# Shaping an antibody Fv against an SH3 domain-containing protein

## The starting design and its footprint

The starting design is an antibody Fv whose heavy and light variable domains sit on a loop-rich face of an SH3 domain-containing protein from Chloroflexota. The target sequence may represent just one domain of that protein. All structures and effects on binding described here are computed, not measured in a laboratory.

Target sequence: MTSRFTVFVVADYQAPYPDPIQAKAGDIVVLHPEKKTDIQGWVWCSNSAGKSGWVPTKYIAAGGDRGKILHDYNAIELTVRVGETLTVHREESNFYWVENQKGQQGWVPVGNVERLKANQ

Starting design: VH: QVQLQQSGAELVKPGASVKISCKASGYDFDDYFMNWVKQRPGKGLEWIGQIFAMSGITNYNGKFKGKATLTADKSSSTAYMQFSSLTSEDSAVYFCAREIRGFPQRLAYWGQGTTLTVSS VL: DIQMTQTTSSLSASLGDRVSISCRASQDISRQLNWYQQKPDGTVKLLIHYASRLHSGVPSRFSGSGFGTDYSLTITNLEQEDIATYFCQQAKTLLPTFGAGTKLEIK

The predicted pose of the binder on its target:
Amino acid sequence: MTSRFTVFVVADYQAPYPDPIQAKAGDIVVLHPEKKTDIQGWVWCSNSAGKSGWVPTKYIAAGGDRGKILHDYNAIELTVRVGETLTVHREESNFYWVENQKGQQGWVPVGNVERLKANQ
Amino acid sequence: QVQLQQSGAELVKPGASVKISCKASGYDFDDYFMNWVKQRPGKGLEWIGQIFAMSGITNYNGKFKGKATLTADKSSSTAYMQFSSLTSEDSAVYFCAREIRGFPQRLAYWGQGTTLTVSS
Amino acid sequence: DIQMTQTTSSLSASLGDRVSISCRASQDISRQLNWYQQKPDGTVKLLIHYASRLHSGVPSRFSGSGFGTDYSLTITNLEQEDIATYFCQQAKTLLPTFGAGTKLEIK
């Protein structure tokens, strides 16, 4: 069980993908490994509903050009501004899955936030 | 290898319009913000704006709203910046630059620059 | 808007020297600061990100430091290829801003 913690936004971030892939465990997706990215550990996937997005490779059991999603997953990112406080729920490959004070959730790059230091 | 190849130098009259191109290769053009930067001698660098080709999302420096229009052609992997109502203050070198995925405004790849001269 | 100031517009140094280039922000930028090198032919390269982290492929004689509003780029063992103009850039907001640049010459 991953402990939750609080971060502050220290640099603005604009989410680039407005309606990316969502998947349930057991879903079959098409893999696009030829699509390049700067960050290791992600693969571009598409589904039968026409949605696409980056999925952590460890969330997929690959078989050829298709894969089975192993965990419920949402590729949505969150637009954030300096001064916001976010709750971090989990981390994957340089992104945090966060929740803002309005209850909206999404991925935010680790470099755009700073962790609250615990009391000594 | 990531390359950004910009269109050639432009000599234009005040009041004209011009369109500068930036052709990308070596990466998936659709997945990155393309940024545009103005450089005048002795004035340093000014960020103009950015575009995410997949969604068409743009962010502009307010100073350049109404002056510059950013577009992208996904099929040719080419970003464009169009200026209107040119004045001598628009004479500069203009760069396109790509950021690293997950690191906003970390401009790791730059085009060679396009010199624009506005002369009566 | 966050203004970035490089008060030194040019400086001269000898091969092998250690030089430092200063950059000041008009407000705290939480180390969201990048350094760029522009060679005389106009080509631009990223050197440093997050104030002190070296970009891939950049020689270790380059280093960055600072916090809050005050930052610097340091070059040790200055080489001929280091002739360039150096720009700082804040990346704290969606309106990034740059310093005016510091031109480094070898005497």

Residues are numbered sequentially along each chain, not by an antibody convention. In CDR-H1, heavy Asp28 and Asp31 lie against target Lys35, while heavy Tyr32 hydrogen-bonds to target Asp38. CDR-H2 covers target Pro16, Tyr17, Pro18 and Trp44. In CDR-H3, heavy Arg98 and Arg101 form salt bridges with target Asp38 and Glu77, respectively. The light chain follows the target from Val10 to Gln14, with the CDR-L3 backbone hydrogen-bonded to target Asp12.

Each design is made from the best one so far, called the template, and is compared with it.

## CDR-H1 and the two CDR3 loops

The first design changes heavy aspartate 28 to glycine, tyrosine 32 to alanine and phenylalanine 33 to leucine. Its status: predicted affinity is about that of the template, which is kept. The smaller residues give up hydrogen bonds to target Lys36 and Asp38 and contact with target Pro16. However, heavy Asp30 takes over the salt bridge to target Lys35 from heavy Asp31, which gains hydrogen bonds to target Thr37 and Trp54. This rearrangement may offset the losses.

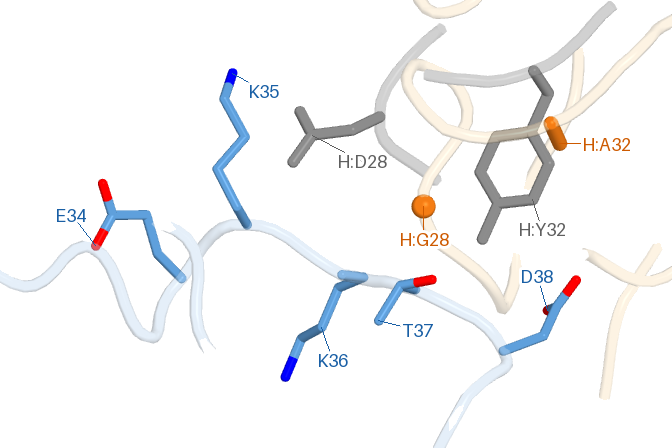
Heavy aspartate 28 to glycine and tyrosine 32 to alanine, with old side chains in gray, new ones in orange and target Glu34 through Asp38 in blue. Dashes in these pictures mark polar contacts in a single prediction; only those that persist from model to model count as bonds in the text.

The bottom line on light leucine 94 to isoleucine is that predicted binding is essentially unaffected, so the template stands. Isoleucine keeps the backbone hydrogen bond and packing with target Asp12 but no longer reaches target Gln14, suggesting that the latter contact contributes little.

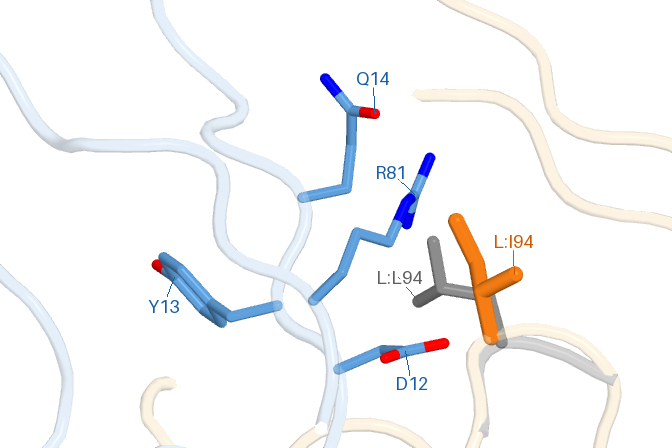
Light leucine 94 to isoleucine, beside target Asp12, Tyr13, Gln14 and Arg81.

Once heavy proline 104 to leucine is combined with light leucine 94 to serine, binding is expected to fall far below that of the template. Heavy Leu104 still rests on target Tyr13, and light Ser94 keeps target Asp12 while losing Gln14. Heavy Asp28 also loses its hydrogen bond to target Lys36. These modest shifts do not explain so large a drop.

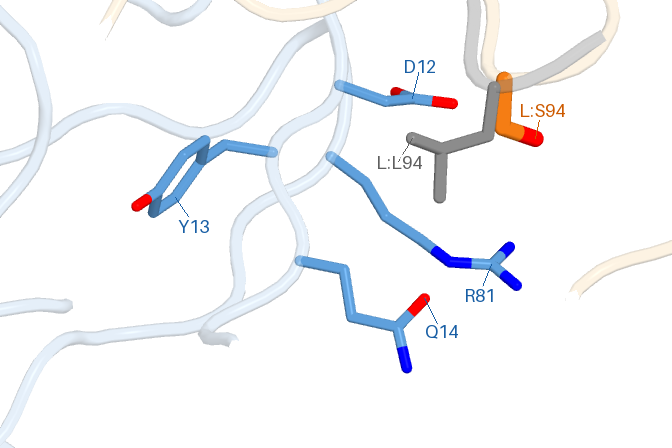
Light leucine 94 to serine, beside target Asp12, Tyr13, Gln14 and Arg81.

## CDR-H2 and the target's aromatic patch

With heavy methionine 54 to tyrosine, the binder is predicted to hold the target more firmly. Both residues lie against target Tyr17 and Trp44, but a rigid ring plausibly fits these aromatic neighbours better than a flexible thioether does. Nearby, heavy Asp31 trades its salt bridge with target Lys35 for a hydrogen bond to target Trp54, and heavy Asp28 loses its bond to target Lys36. This design becomes the template.

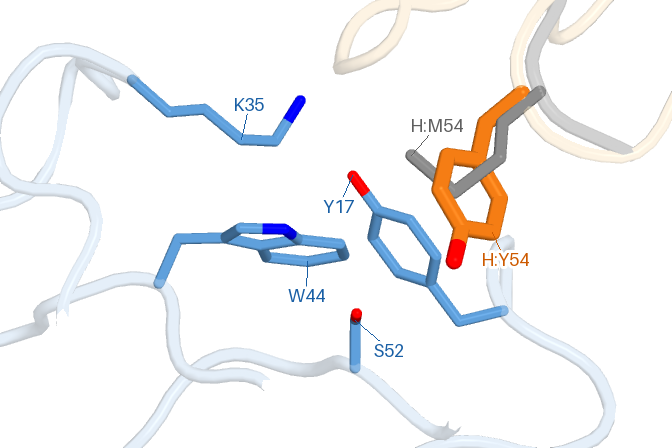
Heavy methionine 54 to tyrosine, with target Tyr17, Lys35, Trp44 and Ser52.

Changing heavy phenylalanine 52 to histidine, light glutamine 32 to phenylalanine and light leucine 94 to isoleucine compromises predicted affinity. Heavy His52 still meets target Pro16 and Tyr17, though with a more polar ring. Light Phe32 extends from target Ala11 onto Val10, while light Ile94 retains only its backbone bond to target Asp12. No single replacement can be blamed, and none is kept.

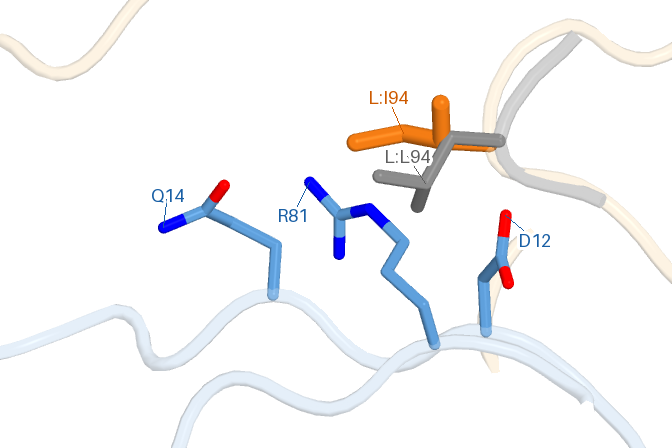
Light leucine 94 to isoleucine, near target Asp12, Gln14 and Arg81.

The next design changes heavy phenylalanine 52 to valine and light lysine 92 to tryptophan. Its status: computed affinity is greatly diminished versus the template. The complex cannot be modelled reliably, so the new contacts are unknown. Valine may be too small to cover target Pro16 and Tyr17 as phenylalanine does, or tryptophan too bulky where lysine lies against target Val82.

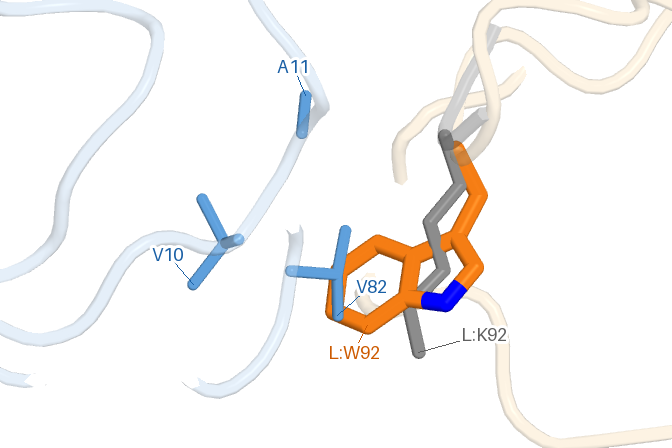
Light lysine 92 to tryptophan, superimposed on the template's pose, with target Val10, Ala11 and Val82.

For heavy tyrosine 54 to phenylalanine, heavy isoleucine 100 to aspartate and light serine 30 to alanine, the bottom line is much poorer predicted binding. Heavy Phe54 preserves the contacts with target Tyr17 and Trp44, and light residue 30 only grazes target Val10 either way. Heavy Asp100, however, puts a negative charge beside target Asp38, where isoleucine had packed, and heavy Arg101 loses its hold on that same residue. Charge repulsion is the likeliest cause, although it is not tested alone.

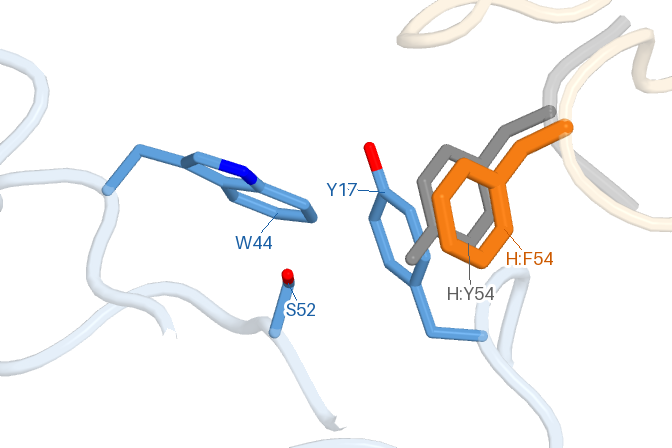
Heavy tyrosine 54 to phenylalanine, with target Tyr17, Trp44 and Ser52.

## CDR-H3 and its neighbouring loops

When heavy tyrosine 32 to histidine is paired with heavy glycine 102 to isoleucine, binding is expected to increase relative to the template. Glycine, lacking a side chain, only skims the target, whereas isoleucine settles against target Ile39, Asn94, Phe95 and Pro109. Heavy His32 still hydrogen-bonds to target Asp38, though no longer to its backbone, and heavy Ile100 loses its packing there. Covering a largely hydrophobic patch is a plausible source of the gain, but the credit belongs to the pair. Both enter the template.

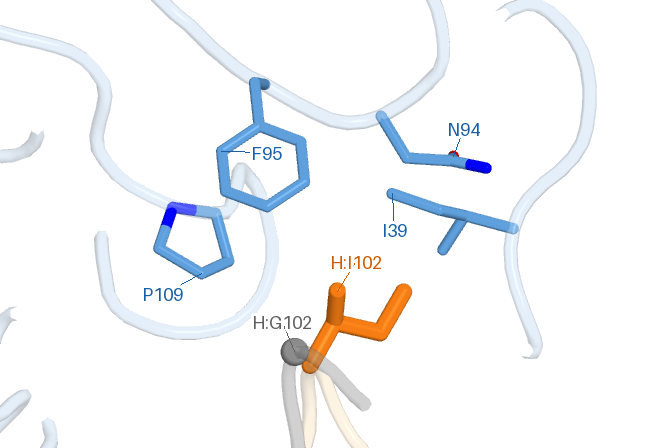
Heavy glycine 102 to isoleucine, with target Ile39, Asn94, Phe95 and Pro109.

With heavy phenylalanine 33 to tryptophan, heavy leucine 107 to phenylalanine and light alanine 91 to valine, the modelled binder holds the target about as firmly as before. Heavy Trp33 spans target Gln14 and Pro16, where the template's phenylalanine meets only Gln14. In a possible trade-off, heavy Ser55 and Ile57 lose contacts with target Pro16, and Ser55 also leaves target Pro18. The other replacements make little or no contact, and the template is unchanged.

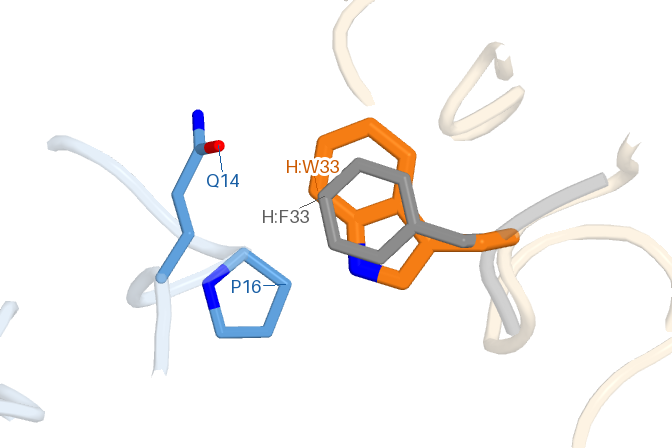
Heavy phenylalanine 33 to tryptophan, with target Gln14 and Pro16.

Changing light leucine 94 to serine by itself spares predicted affinity, and the template again stands. Serine loses target Gln14 but keeps the hydrogen bond to target Asp12, which comes from the binder's backbone. Although the template has changed since, this points to heavy Leu104 as the likelier problem in the earlier pairing, perhaps because proline helps set the shape of CDR-H3.

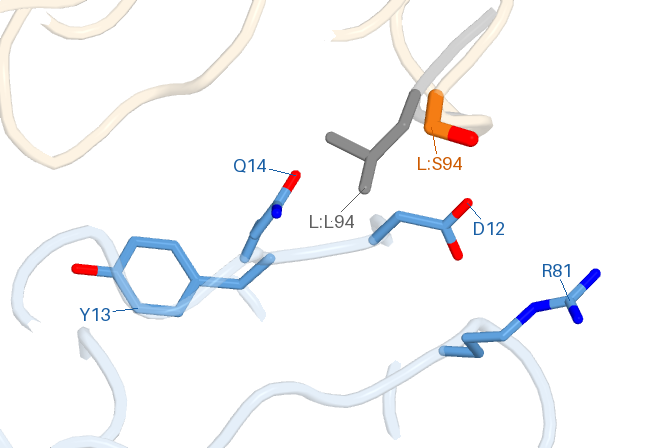
Light leucine 94 to serine, with target Asp12, Tyr13, Gln14 and Arg81.

Another design changes heavy aspartate 30 to threonine, phenylalanine 33 to tryptophan and isoleucine 100 to serine. Its status: predicted affinity is improved over the template. Where aspartate made only glancing contact, heavy Thr30 hydrogen-bonds to target Lys35 and, through its backbone, to target Tyr17. Heavy Trp33 again adds target Pro16, while heavy Ser100 gives up a marginal contact with target Asp38.

Around them, heavy Asp28 engages target Lys36 and heavy Asp31 closes onto target Thr37, although heavy Ser55 and Ile57 lose contacts with target Pro16. A better-seated CDR-H1 may explain the gain, which cannot be divided among the replacements. All three are carried forward.

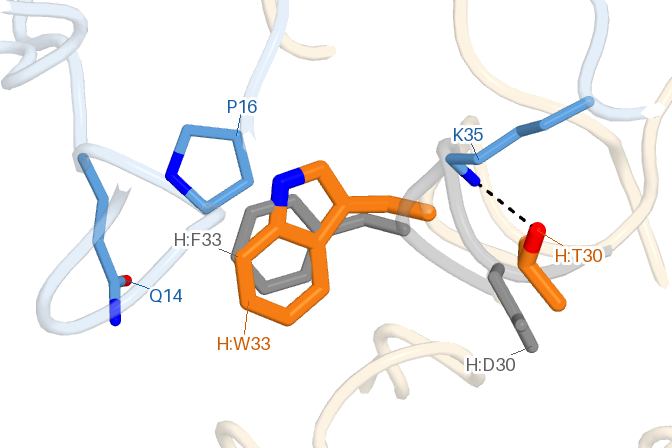
Heavy phenylalanine 33 to tryptophan and aspartate 30 to threonine, with target Gln14, Pro16 and Lys35.

## The light-chain edge and the heavy loops beyond it

The bottom line on light threonine 93 to isoleucine with light leucine 94 to glutamine is little change in predicted binding, and neither is adopted. Light residue 93 remains at the fringe of target Asp12. Light Gln94 keeps the backbone bond to that aspartate but exchanges packing for hydrogen bonds to target Gln14 and Arg81. Such bonds must compete with water, which may be why they bring no clear gain.

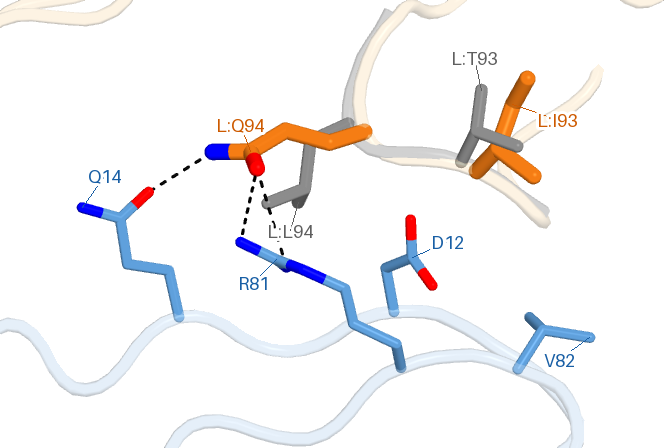
Light leucine 94 to glutamine and threonine 93 to isoleucine, with target Asp12, Gln14, Arg81 and Val82.

Once light glutamine 32 to phenylalanine joins light lysine 92 to alanine, binding is expected to decrease relative to the template. The ring adds contact with target Val10, while alanine keeps the backbone bond to target Asp12 but cannot reach target Val82. Heavy Asp28 also releases target Lys36, and heavy Asp31 no longer packs against target Thr37. These losses may outweigh the added contact.

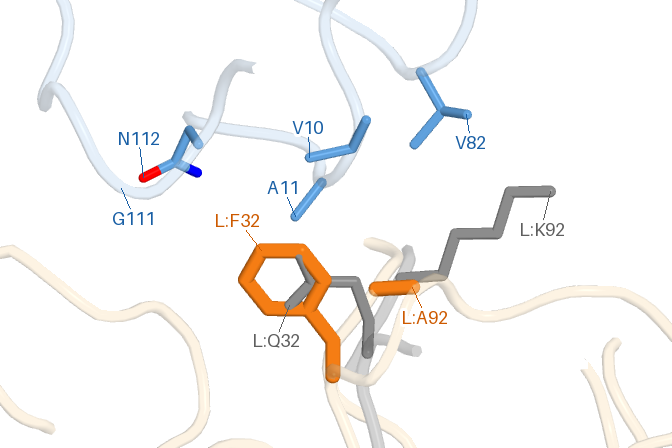
Light lysine 92 to alanine and glutamine 32 to phenylalanine, with target Val10, Ala11, Val82, Gly111 and Asn112.

With heavy aspartate 31 to tryptophan, heavy isoleucine 57 to phenylalanine and light leucine 94 to aspartate, the binder is predicted to hold the target far less firmly. No trustworthy arrangement emerges, so any explanation rests on the template. There, heavy Asp31 hydrogen-bonds to target Tyr17, Thr37 and Trp54, a network that tryptophan is unlikely to reproduce. Light Asp94 could also repel target Asp12. Heavy Ile57 only brushes target Gln14 and Pro16, leaving its role unclear.

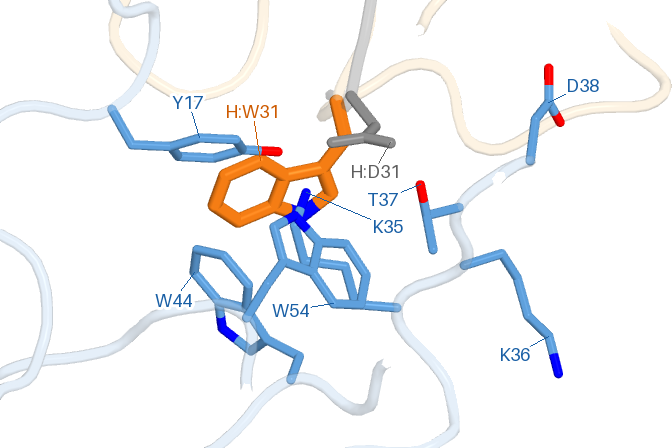
Heavy aspartate 31 to tryptophan, superimposed on the template's pose, with target residues including Tyr17, Lys35, Thr37 and Trp54.

Changing light glutamine 32 to phenylalanine and light leucine 95 to serine compromises computed affinity. Light Phe32 again covers target Val10 as well as Ala11, and the same CDR-H1 contacts with target Lys36 and Thr37 slip. Light residue 95 has no lasting contact in either form. Suspicion therefore falls on the phenylalanine, though serine could act indirectly through loop structure.

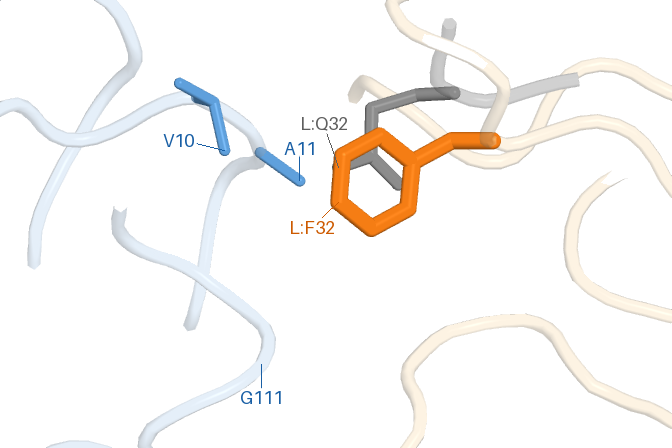
Light glutamine 32 to phenylalanine, with target Val10, Ala11 and Gly111.

A related design changes light glutamine 32 to phenylalanine, alanine 51 to threonine and leucine 94 to isoleucine. Its status: predicted affinity is sharply diminished versus the template. Light Phe32 adds target Val10, and light residue 51 stays out of steady contact. Light Ile94 loses the backbone bond to target Asp12, light Tyr50 loses its bond to target Glu114, and CDR-H1 packing loosens. Since isoleucine alone was tolerated earlier, the combination may disturb how the light chain sits.

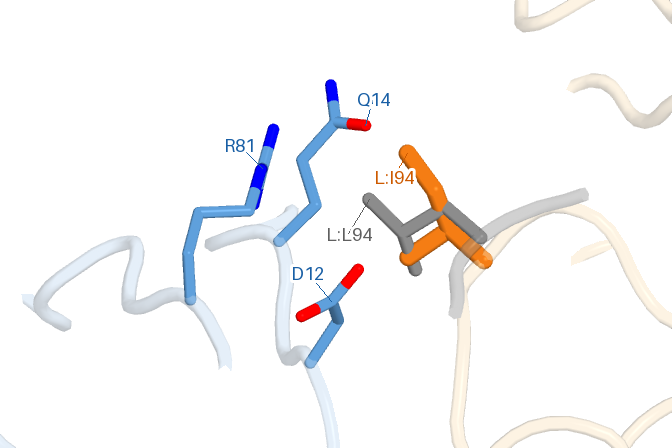
Light leucine 94 to isoleucine, with target Asp12, Gln14 and Arg81.

For heavy phenylalanine 103 to aspartate, light glutamine 32 to phenylalanine and light leucine 94 to isoleucine, the bottom line is much poorer modelled binding. Heavy Asp103 abandons the ring's contact with target Gly111, and CDR-H1 again loosens at target Lys36 and Thr37. Light Phe32 and Lys92 both gain target Val10, and light Ile94 keeps its hold on target Asp12. Exchanging an interface ring for a charge may be costly, but its share is not isolated.

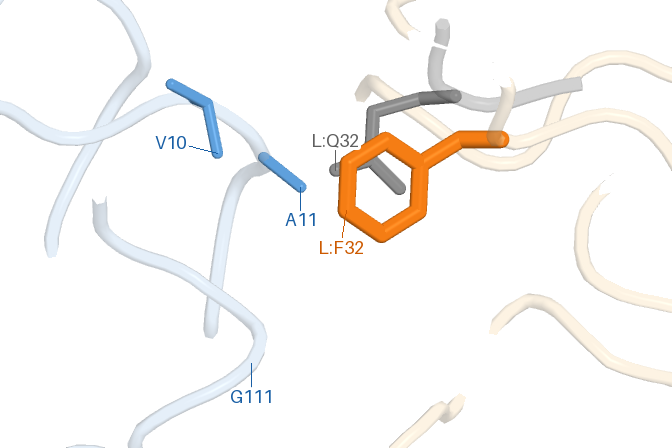
Light glutamine 32 to phenylalanine, beside target Val10, Ala11 and Gly111.

## The interface as a whole

The best design is the template carrying heavy Thr30, His32, Trp33, Tyr54, Ser100 and Ile102, with the light chain unchanged. It is predicted to bind far better than the starting design, and its interface is modelled with confidence.

Final design: VH: QVQLQQSGAELVKPGASVKISCKASGYDFTDHWMNWVKQRPGKGLEWIGQIFAYSGITNYNGKFKGKATLTADKSSSTAYMQFSSLTSEDSAVYFCARESRIFPQRLAYWGQGTTLTVSS VL: DIQMTQTTSSLSASLGDRVSISCRASQDISRQLNWYQQKPDGTVKLLIHYASRLHSGVPSRFSGSGFGTDYSLTITNLEQEDIATYFCQQAKTLLPTFGAGTKLEIK

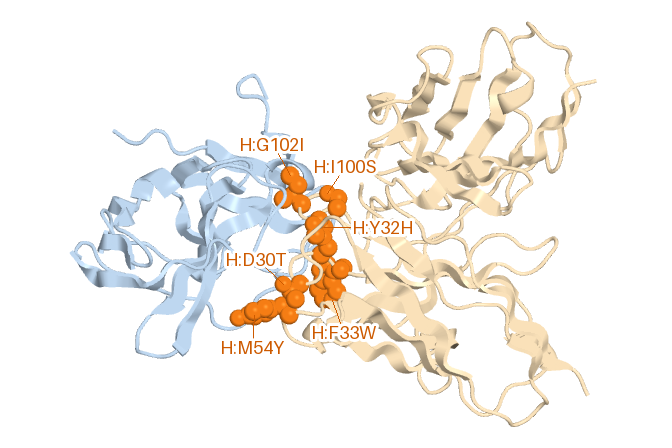
The final complex, with the target in pale blue, the binder in pale orange and side chains that differ from the start as orange spheres.

The predictions favor aromatic residues at heavy 33, 52 and 54 to cover target Gln14, Pro16, Tyr17 and Trp44. Beside them, they favor short polar side chains, with heavy Thr30 and Asp31 bonding around target Tyr17, Lys35 and Thr37. In CDR-H3, the preferred arrangement places hydrophobic heavy Ile102 against target Ile39, Phe95 and Pro109, retains heavy Phe103 and Pro104, and pairs heavy Arg98 and Arg101 with target Asp38 and Glu77.

On the light chain, the predictions favor preserving the backbone bonds from positions 92 and 94 to target Asp12, while position 94 accepts several uncharged side chains. They disfavor designs with aspartate at heavy 100, heavy 103 or light 94, tryptophan at heavy 31 or light 92, a smaller residue at heavy 52, leucine at heavy 104, or phenylalanine at light 32. Each of these warnings is inferred from combined replacements, and the one against light Phe32 recurs most often.